Q: The target is the bacterial bifunctional 4-hydroxy-2-oxoglutarate aldolase/2-dehydro-3-deoxy-phosphogluconate aldolase.

Target sequence: MARFTRLEALVVMLRQGFVPLFHDPDPDRASKALHAVAAGGGRTLEFTHRGDGAYEVFLELERVCQRELPHVVLGAGSVPDAETASLYLNAGASFVVSSTLDPDVARVCNRRKVGYLPGCATPTEIARAEELGAEIVKVFPGGAAGGPELIRSVLGPSRWSRLMPTGGVAPTTDSLSAWFDAGAACVGLGSQLLPSNELAEGHWQAITDRVAATARLVTECRPRPAEEWS

Starting nanobody, numbered sequentially: QVQLVESGGGLVQPGGSLRLSCAASGSIYILVNMGWYRQAPGEQRESVASMFTSGITDYADSVKGRFTISRDNAKNTVALQMNSLKPEDTAVYYCHALDVPGLITKDYWGQGTQVTVSS

A: All structures and outcomes here are computed, and none is measured.

Q: In the binder's CDR3, T105 hydrogen-bonds to the target's R15 and rests against it. Is T105→S predicted to be good or bad for binding?

A: Good. S105 still lies against R15, though without the hydrogen bond in this model, so the contacts don't explain the gain. This variant becomes the parent, the design that further swaps build on.

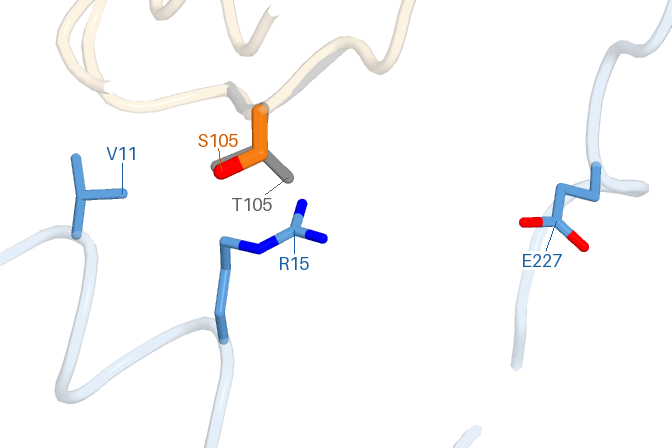
T105→S beside target V11, R15 and E227, with the old side chain gray, the new one orange and target residues blue. These views use one predicted model apiece and draw its polar contacts as dashes; the discussion ignores those that don't recur across predictions.

Q: D58 in CDR2 forms a salt bridge with target R43 and touches H71, while L98 in CDR3 leans on target R15. Is D58→L + L98→E predicted to be better, worse or a tie?

A: Far worse, so the parent stays. No reliable binding pose emerges. Leucine cannot keep the salt bridge, but either swap could be responsible.

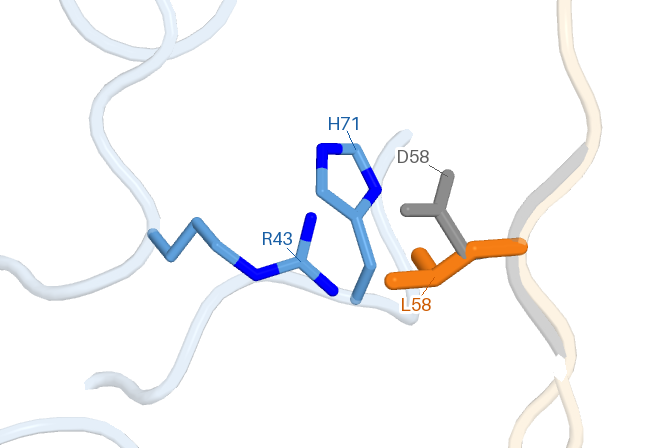
D58→L near target R43 and H71, with the variant overlaid on the parent's pose.

Q: At those same positions, is D58→Y + L98→V expected to bind less well than the parent?

A: Yes, it is predicted to bind much less well, and the variant is dropped. Its placement on the target is uncertain. Tyrosine lacks the charge that complements R43, and valine may fall short of R15.

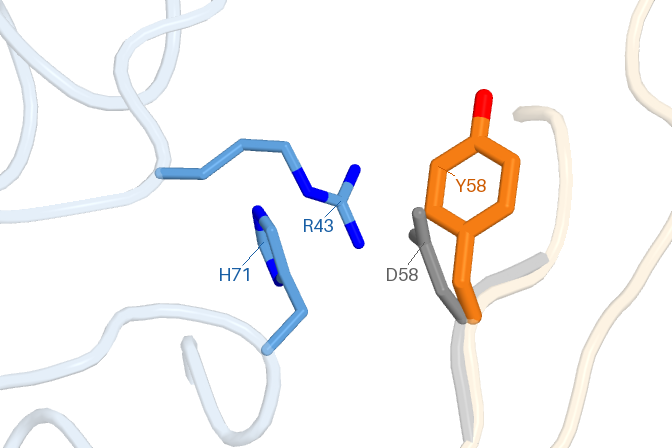
D58→Y near target R43 and H71, with the variant overlaid on the parent's pose.

Q: Binder L98 and D107 both meet target R15, the latter through a salt bridge. Is L98→I + D107→H predicted to disrupt association?

A: Yes, severely, so neither swap is kept. The model finds no convincing complex. A mostly neutral histidine would weaken the charge pairing, and isoleucine's different branching may contribute.

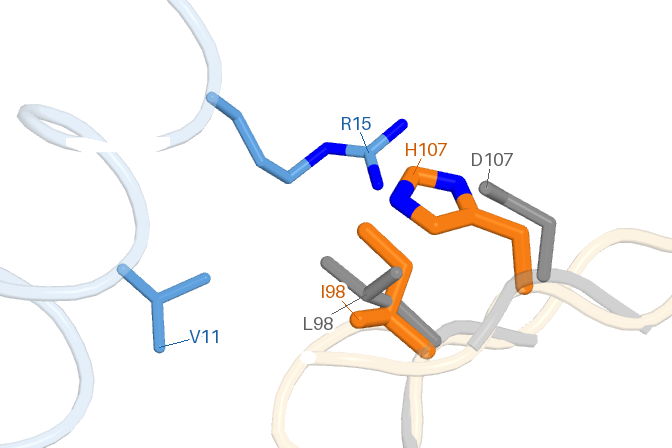
L98→I + D107→H near target V11 and R15, with the variant overlaid on the parent's pose.

Q: F52 in CDR2 sits against target F4, E8 and V12, and L98 against R15. Does F52→L + L98→Y impair predicted binding?

A: Yes, greatly, and the parent stands. The pose is unresolved, but leucine may cover less surface than the ring, or tyrosine may crowd R15. L98 has never changed alone, so its role remains uncertain.

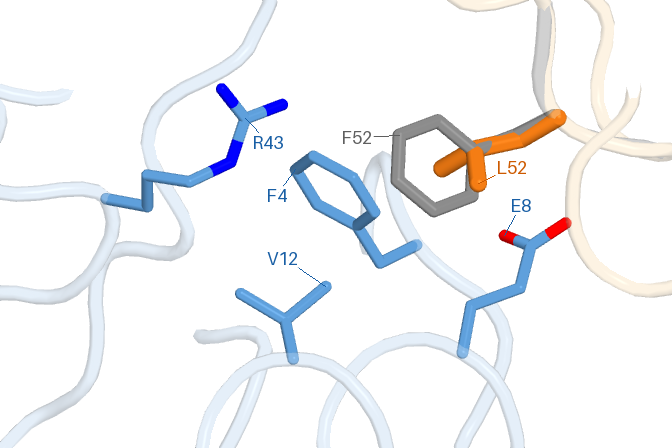
F52→L near target F4, E8, V12 and R43, with the variant overlaid on the parent's pose.

Q: In CDR3, V100 touches target L7 and V11, and L103 touches L7, L10, E135 and R162. Is V100→M + L103→W good or bad for modelled binding?

A: Very bad, so it is set aside. No trustworthy pose appears. Both side chains grow, and together they may overfill this largely nonpolar patch.

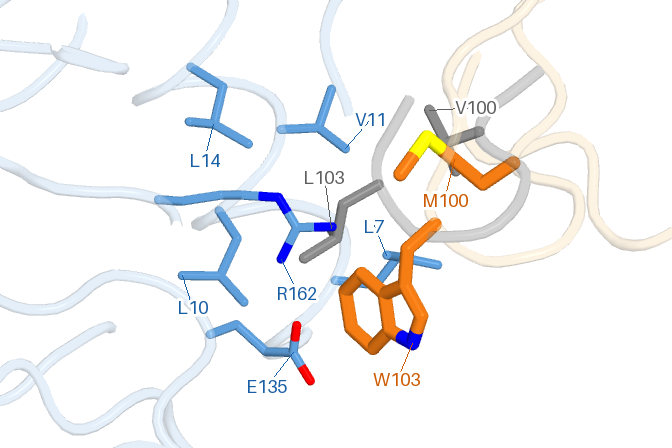
V100→M + L103→W among target L7, L10, V11, L14, E135 and R162.

Q: In CDR2, S54 hydrogen-bonds to target E8, and I56 contacts R3, F4 and P70. How is S54→R + I56→V predicted to compare: better, worse or a tie?

A: Better, and it becomes the parent. R54 gives up the E8 bonds but lies along target M1, F4 and T5 and hydrogen-bonds to the backbone of A2 and F4. V56 keeps isoleucine's partners, and binder V32 gains contact with E8. Arginine's reach along the N-terminus plausibly helps, though neither swap is tried alone.

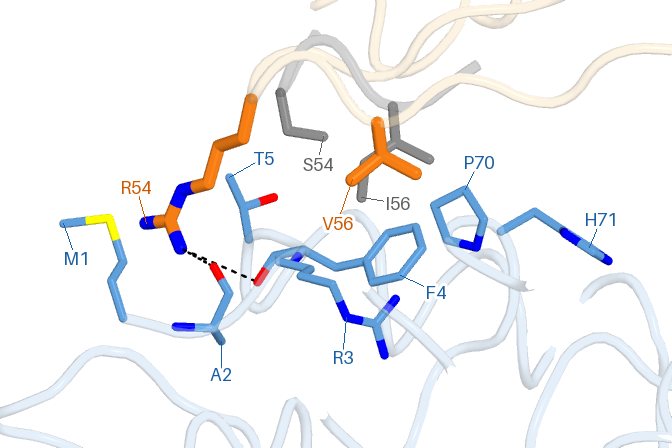
S54→R + I56→V beside target M1 through T5, P70 and H71.

Q: Binder D107 pairs with target R15. Is D107→R expected to bind less well than the parent?

A: Yes, it is predicted to bind far less well, so aspartate stays. R107 puts a positive charge close to R15, probably turning attraction into repulsion.

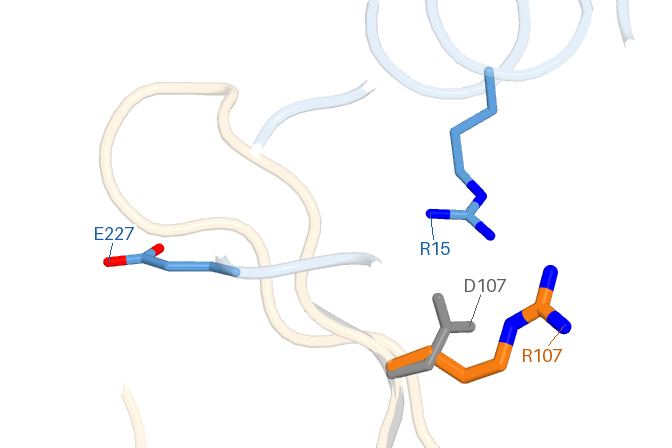
D107→R near target R15 and E227.

Q: P101 and I104 in CDR3 have no steady contact with the target. Is P101→R + I104→R predicted to disrupt association?

A: No, it is predicted to promote it, and this is the new parent. Both arginines settle against target W229, and R104 hydrogen-bonds to the backbone of E228. Binder Y29 and D99 also meet W229, and L103 reaches target L14. Arginine suits an aromatic ring in an acidic stretch, so the pair may help hold the C-terminal tail.

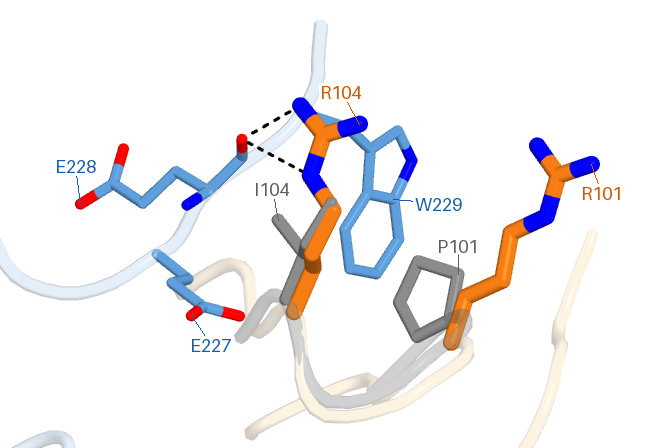
P101→R + I104→R beside target E227, E228 and W229.

Q: I30 in CDR1 touches target L7, and L103 now contacts L7, L10, L14, E135 and R162. Does I30→V + L103→Y impair predicted binding?

A: No, it stays about the same, and the parent is retained. V30 still reaches L7, and Y103 keeps all of leucine's partners except L14. The patch seems able to accept a ring, at least alongside V30.

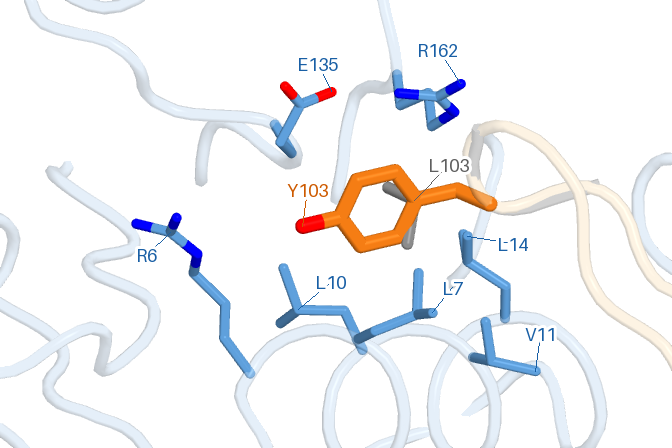
L103→Y among target R6, L7, L10, V11, L14, E135 and R162.

Q: With D58 paired to target R43 and L103 on that same patch, is D58→R + L103→I predicted to be good or bad?

A: Very bad, so both are discarded. The binder has no dependable pose. Repulsion between R58 and R43 is a likely cause, though a poor isoleucine fit cannot be excluded.

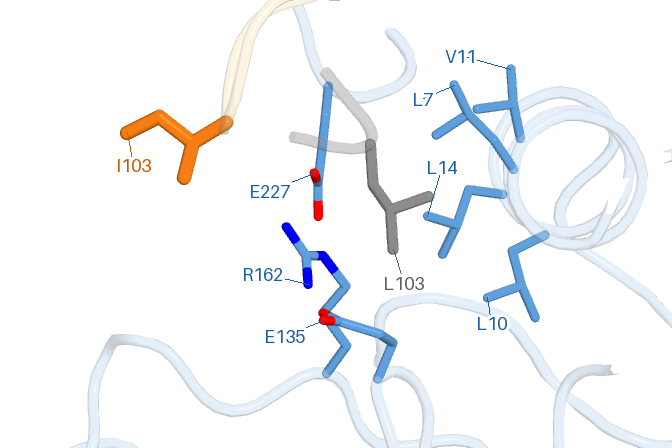
L103→I near target L7, L10, L14, E135 and R162, with the variant overlaid on the parent's pose.

Q: T53 in CDR2 touches target E8 and hydrogen-bonds to it through backbone and side chain. R104 holds target E228 and W229. Is the prediction for T53→R + R104→F better, worse or a tie?

A: Far worse, leaving the parent in place. No clear complex is predicted. Arginine may be too bulky at 53 despite its attractive charge, and phenylalanine's ring cannot donate a hydrogen bond to the tail.

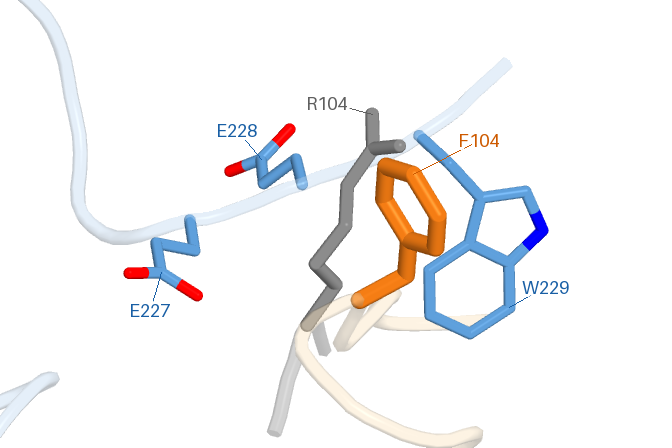
R104→F near target E227, E228 and W229, with the variant overlaid on the parent's pose.

Q: Binder L103 rests on target L7, L10, L14, E135 and R162. Is L103→H alone expected to bind less well?

A: Yes, much less well, so leucine remains. H103 only grazes target R162 and S230, while binder Y29, D99 and R101 lose W229. Histidine is probably too polar for the leucine patch, which tyrosine's larger, more hydrophobic ring can still cover.

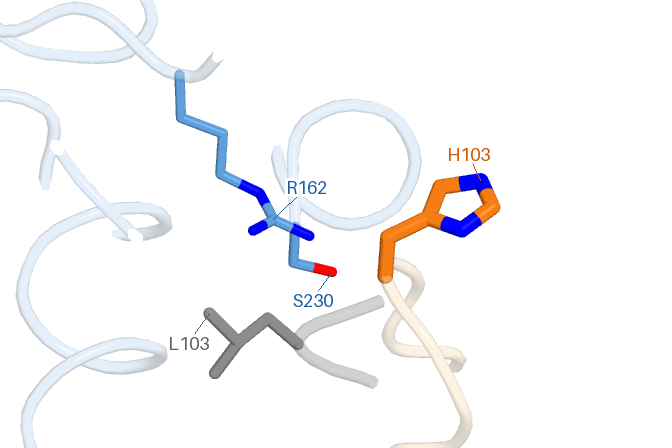
L103→H near target R162 and S230, with the parent overlaid on the variant's pose.

Q: R104 contacts target E228 and W229, and D107 pairs with R15. Is R104→L + D107→Y predicted to disrupt association?

A: Yes, it is predicted to weaken it, and the parent is kept. L104 lies against E227 and W229, Y107 rests on R15, and binder L103 loses L7. Packing apparently fails to make up for the lost hydrogen bond and salt bridge.

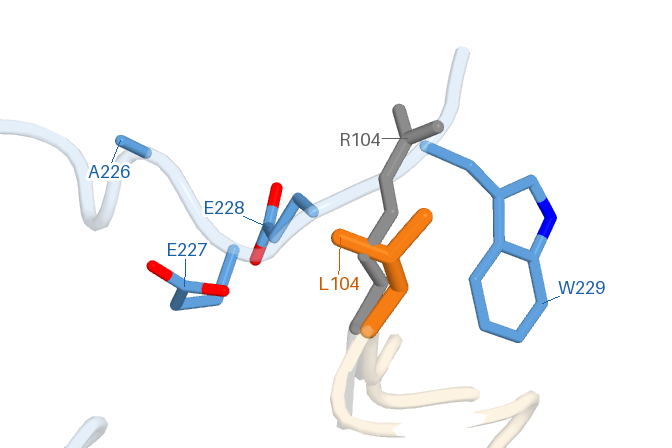
R104→L beside target A226, E227, E228 and W229.

Q: Which design is best overall?

A: The one carrying T105→S + S54→R + I56→V + P101→R + I104→R. It is predicted to bind far better than the start, with a confidently modelled interface in which S105 hydrogen-bonds to target R15 and the E227 backbone.

Final sequence: QVQLVESGGGLVQPGGSLRLSCAASGSIYILVNMGWYRQAPGEQRESVASMFTRGVTDYADSVKGRFTISRDNAKNTVALQMNSLKPEDTAVYYCHALDVRGLRSKDYWGQGTQVTVSS

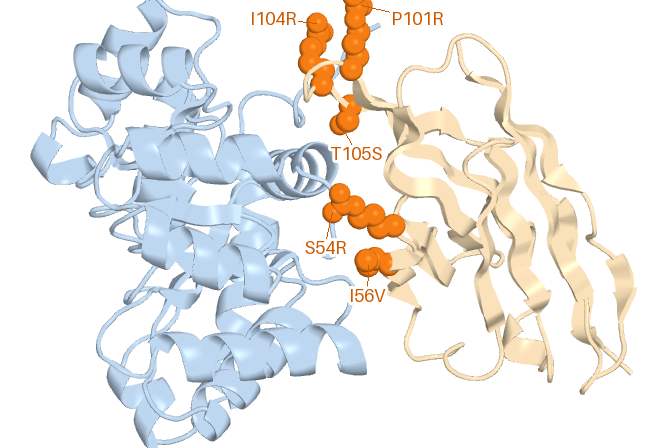
The final complex, with the target pale blue, the binder pale orange and the changed side chains as orange spheres.

Q: What does this target want from a binder?

A: The predictions favor hydrophobic side chains at binder positions 30, 32, 52, 100 and 103 against the target helix around L7, with T53 bonding to E8. They favor aspartates at 107 and 58, facing target R15 and R43, and the small serine at 105. Arginines at 54, 101 and 104 appear to suit the target's two ends, with valine at 56.

The clearest things to avoid are arginine at 107 and histidine at 103. Replacing F52, T53, D58, L98, V100 or R104 also looks risky, though that evidence comes only from paired swaps.